The starting design, a 79-residue minibinder, lay against a glycosyltransferase family 2 protein from Listeria booriae, with its N-terminal loop running along a target strand and its first and third helices resting alongside.

Target sequence: MENERISIIMPSYNSAKTIERAIQSVLAQTYQNLELLIIDDDSSDETCHIIQKIADERIRLIRLKQNGGSAVARNTGIEVATGRYIAFLDSDDRLASKKISMTARFHDCQ

Starting binder: MKLFLPLEDLREYLKKLFSSKESPRRREILAEAFKFFESPEEFAEFMSMAIESYGSPGYSEEEVEEILRDVREFARERQ

The two are predicted to dock like this:
């Protein structure tokens, strides 16, 4: 159960200033079995360039063809996610390094 | 970051919520989903986000808001 895949859905739009630290906070989690689904809502700044430069196999970037808003981006993430569990994280937010591991242990005890 | 929910259960609950026309039925569905949460606040935040997202491509703002009201009332009753 602790090794179940977790899909973290991150909608992204013109987030060049915050996206790298948001991604790094996910990658720094002690829980390793995750996929980070970054659903880019047709950014026009350096957001996608920054994402593409980060070399980690857990990152899945999906670029939408037009800006539909964060709800549409999150829906795309829900549709394509492959994890047993799902989480939402905004592109301007950060996770504490043990957050995923502590949350996963809570669900196992249910 | 919002609390986790099993993905297959989330998809099922979303389908049921949007196919249910009556508040009592939707509240039964919410009660089942709530079993994965301890906090009514975290439940409401997660489910509202998921409901807004699922409803965005095929439902009116009024249809989505009706379901969101059920979520808020459900959570308030459990405060």
């Amino acid at each position: 159960m602790e090794n179940e895949r977790i899909s973290i859905i991150m909608p992204s739009y013109n987030s060049a200033k915050t996206i790298e630290r948001a991604i790094q906070s996910v990658l720094a989690q002690t829980y390793q079995n995750l996929e980070l689904l970054i659903i880019d809502d047709d950014s026009s700044d350096e957001t996608c360039h920054i994402i593409q430069k980060i070399a980690d196999e857990r990152i899945r970037l999906i670029r939408l063809k037009q800006n539909g808003g964060s709800a549409v981006a999150r829906n795309t993430g829900i549709e394509v996610a492959t994890g047993r569990y799902i989480a939402f994280l905004d592109s301007d937010d950060r996770l504490a390094s043990k957050k995923i591991s502590m949350t996963a242990r809570f669900h196992d005890c249910q | 970051m919002k609390l986790f929910l099993p993905l297959e259960d989330l998809r099922e609950y979303l389908k049921k919520l949007f196919s249910s026309k009556e508040s009592p039925r939707r509240r039964e569905i919410l009660a089942e989903a709530f079993k994965f949460f301890e906090s009514p606040e975290e439940f409401a935040e997660f489910m509202s986000m998921a409901i807004e997202s699922y409803g965005s491509p095929g439902y009116s703002e009024e249809e989505v808001e009706e379901i969101l009201r059920d979520v808020r009332e459900f959570a308030r009753e459990r405060q």

Binder Lys2 and Leu5 made backbone hydrogen bonds with Phe88 and Ile86 of that strand, and Phe4 settled between the strand and the target helix bearing Thr103 and His107. From the binder's first helix, Leu7 and Leu10 touched target Ile86, while Arg11 hydrogen-bonded to the backbone of target Ile78, Glu79 and Ala81. The third helix covered target Phe88 with Phe46, Met49 and Ala50, and set Ser53 against target Ala71, Arg74 and Asn75. All structures and outcomes described here came from computation, and none was confirmed by experiment. Each candidate carried mutations in the binder and was compared with the reference, the best design up to that point.

Ser53→Ala improved the modelled interface greatly and became the reference. The alanine kept the serine's packing against target Arg74 and Asn75 and gave up Ala71, so no added contact explained the gain. A hydroxyl is costly to bury without a hydrogen-bonding partner, and alanine favors a helix more than serine does; either could have helped where these two helices met.

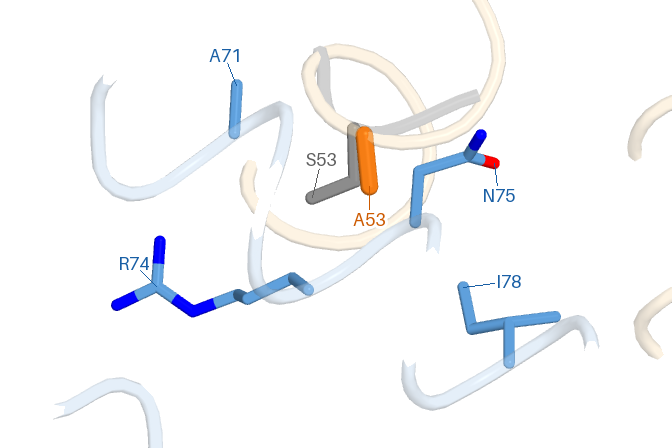
Ser53→Ala beside target Ala71, Arg74, Asn75 and Ile78, with the old side chain in gray, the new one in orange and target residues in blue. Only one of the repeated predictions is pictured each time, with dashes for its possible hydrogen bonds; the text goes by what most predictions agree on, which may be fewer bonds.

With Lys2→Arg, the modelled interface was essentially unchanged, and the lysine stayed. The arginine held no consistent contact: the backbone hydrogen bond to target Phe88 disappeared, as did binder Met1's packing on target Ala87. Exchanging one long, positive side chain for another evidently offered little.

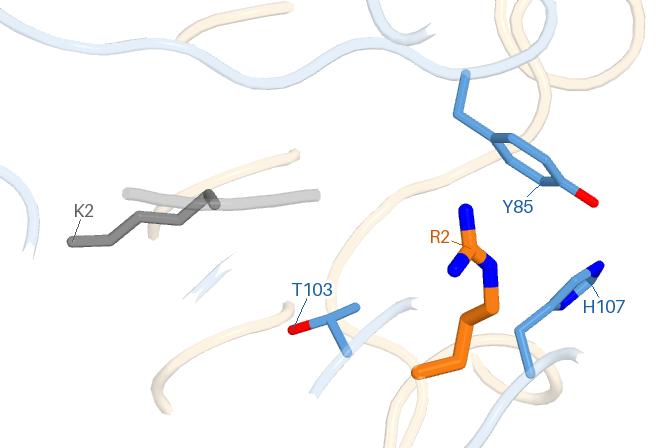
Lys2→Arg with target Tyr85, Thr103 and His107, the old binder overlaid on the new pose.

Phe46→His made the modelled interface deteriorate and was dropped. Phenylalanine had packed against target Ile86 and Phe88, whereas histidine only grazed Phe88. The binder's N-terminus also loosened, with Met1 leaving target Ala87 and Lys2 losing its bond to Phe88. The smaller, more polar ring was probably a poor cover for these two hydrophobic side chains.

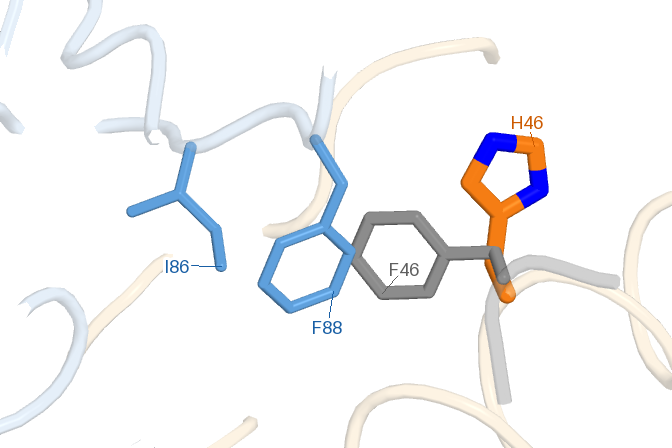
Phe46→His next to target Ile86 and Phe88.

Arg11→Asp brought a large deterioration in the modelled interface and was not kept. The hydrogen bond to the backbone of target Ile78 gave way to a salt bridge with target Lys99, and the binder shifted. Its Phe36 reached target Gln110, but its Met1, Lys2 and Leu7 lost contacts with target Leu89, Phe88 and Ala81, respectively. The original site lay at the end of a target helix, where backbone carbonyls and Glu79 would be expected to repel a carboxylate. A salt bridge elsewhere did not compensate.

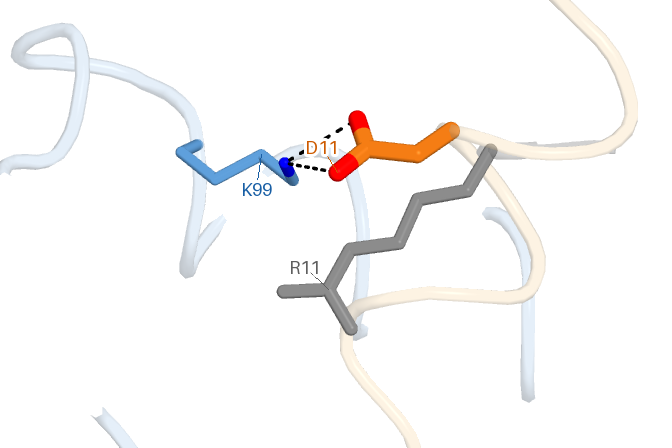
Arg11→Asp with target Lys99, the old binder overlaid on the new pose.

The candidate carrying Lys2→Ser improved the modelled interface and took over as the reference, retaining Ala53. Serine merely brushed target Ile86, Ala87 and Phe88, without the lysine's backbone hydrogen bond to Phe88, so the contacts did not account for the result. Since arginine had brought no benefit, a short, uncharged side chain may simply have been easier to accommodate beside the strand.

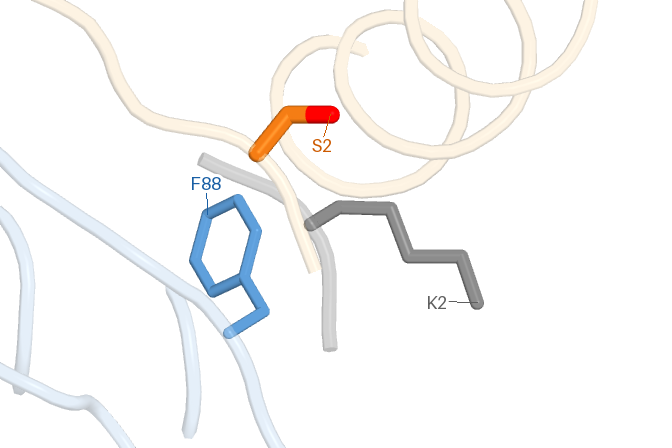
Lys2→Ser near target Phe88.

Glu38→Met left the modelled interface about where it was, and the reference stood. Both side chains packed on target Phe106. Binder Met1 picked up target Phe88 and Ser2 formed a backbone bond to it, while Pro6 lost target Arg84. Although methionine might seem the better partner for an aromatic ring, this loop position showed no preference for it.

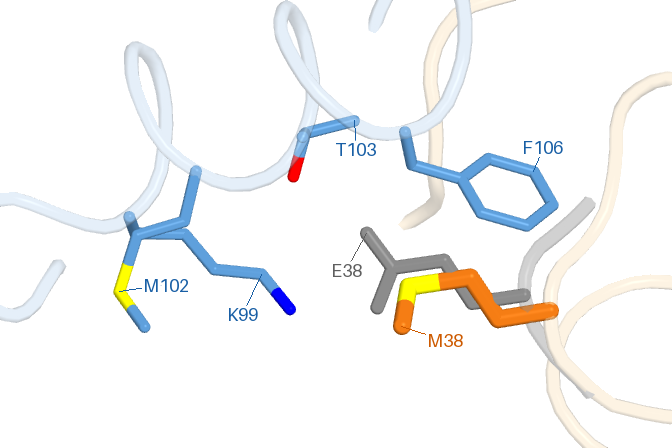
Glu38→Met with target Lys99, Met102, Thr103 and Phe106.

After Ala50→Leu, the modelled interface deteriorated sharply, and alanine was retained. Leucine still packed on target Phe88, but the surroundings rearranged. Binder Met1 lost target Ala87 and Leu95, and Phe4 lost a backbone bond to target Ile86. New contacts from binder Phe4, Arg11 and Pro57 to target Ala87, Ala81 and Asn75, respectively, did not offset this. Most likely there was room for little more than a methyl group, and the larger side chain disturbed the seating of the binder.

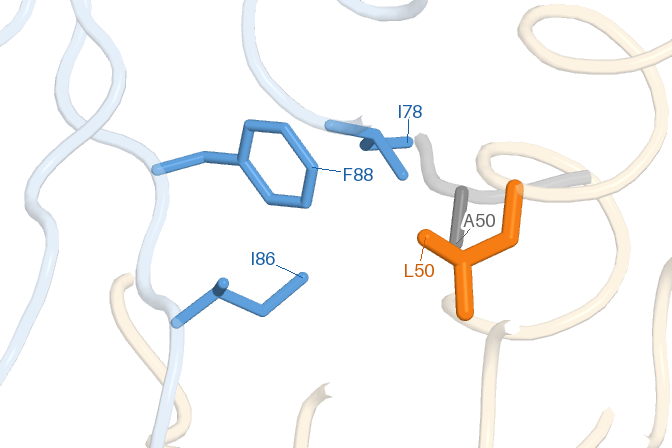
Ala50→Leu among target Ile78, Ile86 and Phe88.

Phe4→His produced no appreciable change in the modelled interface and was set aside. The histidine had no stable contact, and the backbone hydrogen bond from this position to target Ile86 was gone. So were binder Phe36's packing on target His107 and binder Glu42's salt bridge with target Lys99. The contacts did not explain this tolerance, a reminder that a residue that looks well seated need not be indispensable.

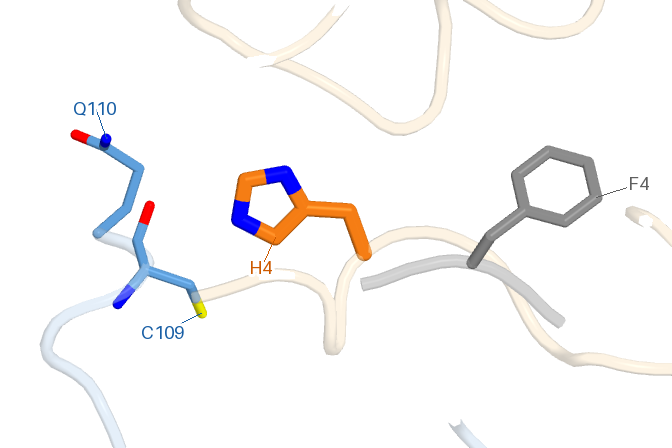
Phe4→His with target Cys109 and Gln110, the old binder overlaid on the new pose.

The modelled interface held level with Arg11→Met, so arginine remained. It had both packed on target Ile78 and hydrogen-bonded to its backbone, whereas methionine made only glancing contact. That bond was therefore apparently dispensable, which suggested that the trouble with aspartate had come from its negative charge or short polar side chain more than from losing arginine.

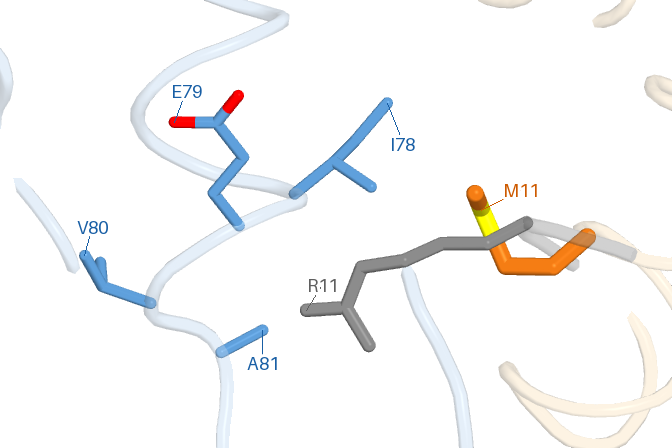
Arg11→Met beside target Ile78, Glu79, Val80 and Ala81.

Leu5→Gln + Leu10→Tyr caused the modelled interface to deteriorate, and neither mutation was carried forward. Gln5 gave up the leucine's packing on target Arg84 and Tyr85. Tyr10 kept target Ile78 and Ile86, added Ala81, Arg84 and Tyr85, and hydrogen-bonded to the backbone of Gly83. Binder Arg11 and Pro57 also gained contacts, but Pro6 left target Tyr85 and Glu38 left target Phe106. Lost hydrophobic packing at position 5 or crowding at position 10 could have been responsible; the pair did not distinguish them.

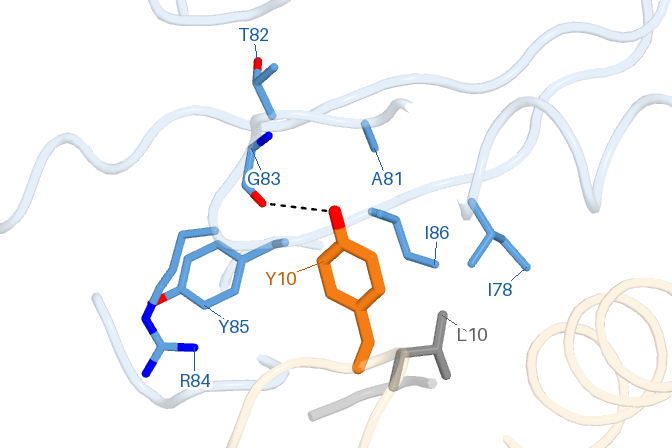
Leu10→Tyr with target Ile78, Ala81, Thr82, Gly83, Arg84, Tyr85 and Ile86.

Phe36→Tyr neither improved nor worsened the modelled interface to any real degree, and it was not adopted. The phenylalanine's packing on target His107 vanished with the added hydroxyl, and binder Pro6 lost target Arg84. The His107 contact from this second-helix position seemed to be peripheral.

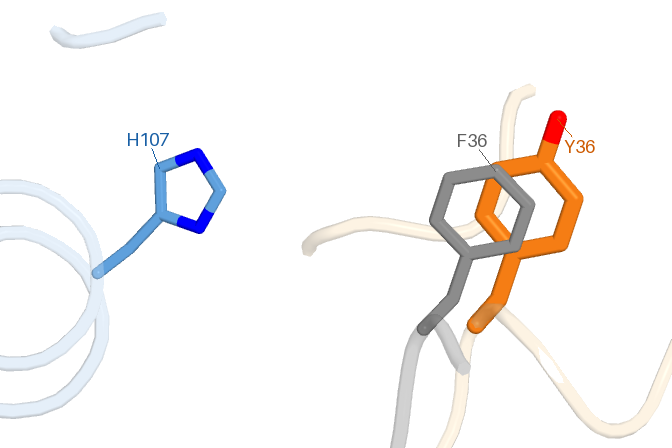
Phe36→Tyr near target His107.

For Leu3→Gly, the modelled interface came out much the same, leaving the reference in place. Leucine had touched target Ile6, Tyr85, Ala87 and Thr103, and glycine kept none of these. Binder Phe4 gained packing on target Ala87 while losing its backbone bond to Ile86, and Pro6 lost target Arg84. The neighboring phenylalanine may have partly filled in, as a flexible terminus would allow.

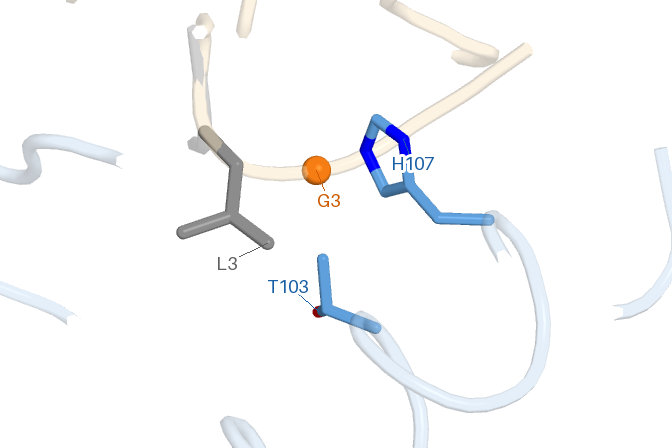
Leu3→Gly with target Thr103 and His107, the old binder overlaid on the new pose.

Glu52→Gln + Pro57→Ala had no clear effect on the modelled interface, and both were discarded. Before and after, position 52 only skimmed target Ala71 and position 57 only skimmed target Asn75. The bonds from binder Phe4 to target Ile86 and from binder Glu42 to target Lys99 dropped out without evident cost. Neither new side chain engaged anything further.

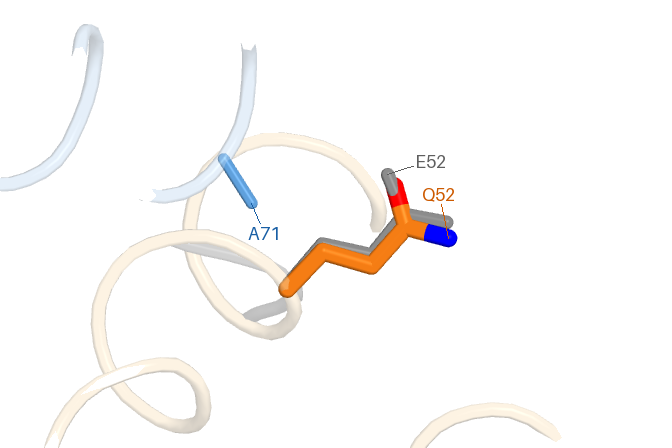
Glu52→Gln near target Ala71.

The modelled interface deteriorated with Met1→Trp + Leu10→Phe, and the pair was rejected. Tryptophan kept the methionine's contacts with target Ala87, Leu95 and Ile100 and added Phe88, Leu89 and Lys99. Phe10 touched target Ile78 and Ile86, just as leucine had. Binder Leu7 gained target Gly83, while Phe4 lost its backbone bond to Ile86. A broader footprint thus did not help. Both candidates with an aromatic residue at position 10 had fared worse, hinting at limited space, but each carried a second mutation that could have been the cause.

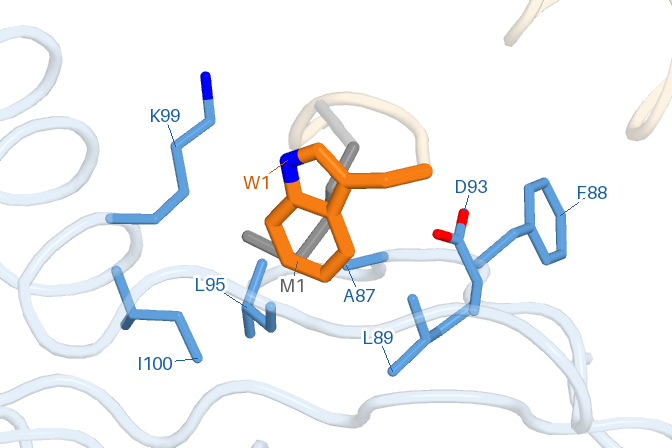
Met1→Trp among target Ala87, Phe88, Leu89, Asp93, Leu95, Lys99 and Ile100.

Pro6→Phe also led to a deterioration of the modelled interface, so proline stayed. It had packed along target Gly83, Arg84, Tyr85 and Ile86, and phenylalanine kept only Arg84 and Tyr85. Binder Phe4's backbone bond to target Ile86 and Glu42's salt bridge to target Lys99 were lost too. Proline's compact ring restricts the backbone, and it plausibly held the loop against the target just ahead of the first helix.

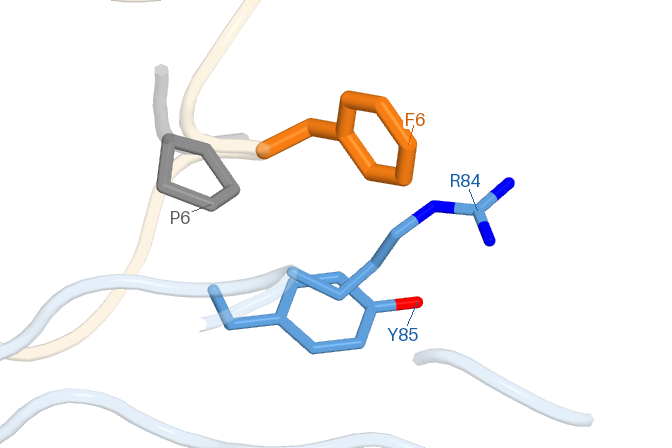
Pro6→Phe with target Arg84 and Tyr85, the old binder overlaid on the new pose.

When the candidate was Pro6→Gly, the modelled interface deteriorated severely, and the reference was again unchanged. Only faint contact with target Arg84 and Tyr85 survived. Binder Pro57 gained target Asn75, but Glu38 lost target Phe106 and Phe46 lost target Ile86. Glycine supplies neither rigidity nor a packing surface, which could explain why it did worse than phenylalanine, which at least supplied the surface.

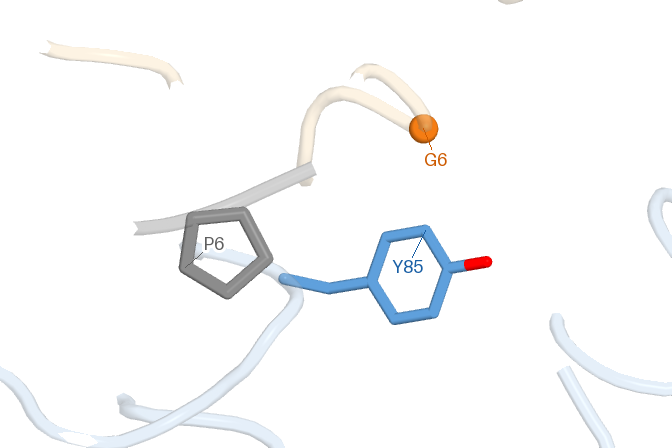
Pro6→Gly with target Tyr85, the old binder overlaid on the new pose.

Leu5→Met + Pro57→Arg improved the modelled interface, and both mutations joined Ser2 and Ala53 in the reference. Position 5 traded packing on target Arg84 and Tyr85 for a backbone hydrogen bond with Ile86. Where proline had hardly reached target Asn75, Arg57 packed against Asn75 and Glu79, hydrogen-bonding to the first and forming a salt bridge with the second. Binder Phe4 exchanged its bond to target Ile86 for packing on Ala87, Arg11 gained a bond to the backbone of target Ala81, and Glu42 lost target Lys99. A long, positive side chain suited this polar, acidic patch chemically, though the gain could not be assigned to either mutation alone.

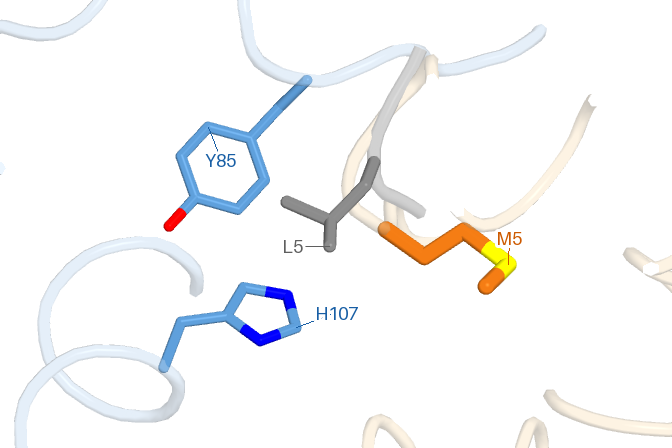
Leu5→Met with target Tyr85 and His107, the old binder overlaid on the new pose.

With Pro6→Gln + Arg57→Val, the modelled interface deteriorated, and neither was kept. Glutamine still packed on target Tyr85 and made a hydrogen bond to Arg84. Valine, short and uncharged, lost the salt bridge to target Glu79 and the hydrogen bond to Asn75, and binder Phe4 came away from target His107. Because the other replacements of Pro6 had been harmful on their own, this result did not establish how much Arg57 contributed.

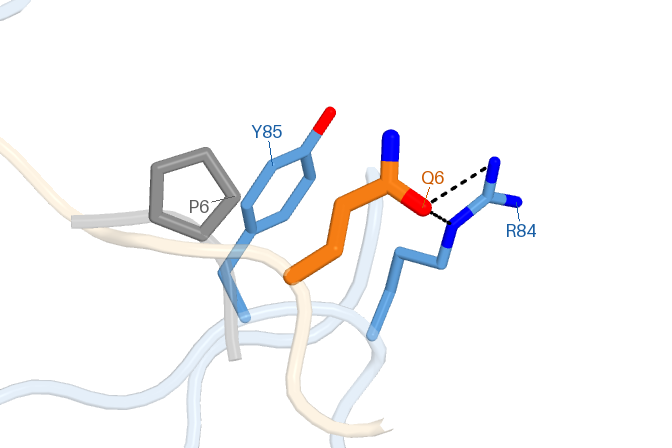
Pro6→Gln beside target Arg84 and Tyr85.

Ala53→Leu made the modelled interface deteriorate drastically and was abandoned. Alanine had fitted against target Arg74 and Asn75, but with leucine the binder could not be placed reliably, so no new contacts could be read. Together with the serine result, this suggested a tight space best suited to a small, nonpolar side chain.

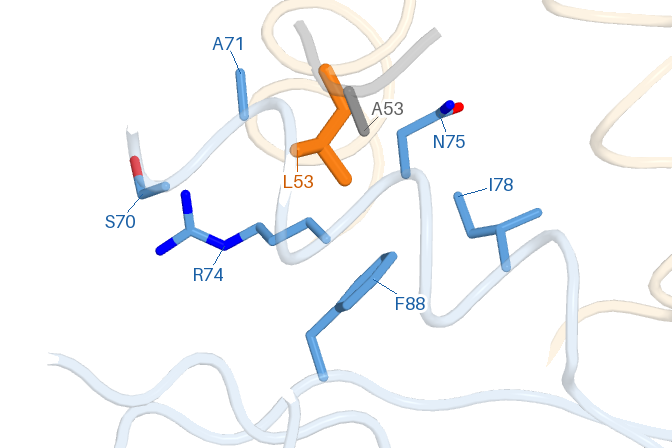
Ala53→Leu with target Ser70, Ala71, Arg74, Asn75, Ile78 and Phe88.

The best design overall was therefore the one combining Lys2→Ser + Leu5→Met + Ser53→Ala + Pro57→Arg. Its interface was predicted with confidence and was greatly improved over that of the starting design.

Final binder: MSLFMPLEDLREYLKKLFSSKESPRRREILAEAFKFFESPEEFAEFMSMAIEAYGSRGYSEEEVEEILRDVREFARERQ

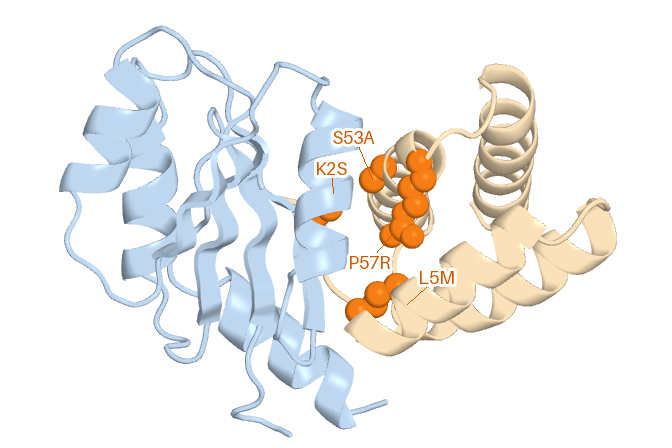
The final complex, with the target in pale blue, the binder in pale orange and the side chains that differ from the start as orange spheres.

Against this target, the predictions favored a close fit over added bulk. The binder's third helix did best with Phe46 covering target Ile86 and Phe88, Ala50 against Phe88, and Ala53 against Arg74 and Asn75. Along the target strand, the predictions favored a rigid proline at binder position 6, facing Arg84 and Tyr85, and serine over lysine or arginine at position 2. Met5, bonded through its backbone to target Ile86, and Arg57, paired with target Asn75 and Glu79, were supported only as a combination. Binder position 11 accepted arginine or methionine, and the substitutions tried at 3, 4, 36 and 38 mattered little, even though Phe4 was extensively packed in the final model.

The changes to avoid, by these predictions, were leucine at binder position 50 or 53, histidine at 46, aspartate at 11 and loss of Pro6. Larger aromatic residues at 1 and 10 were also suspect, though they were only tried alongside another mutation.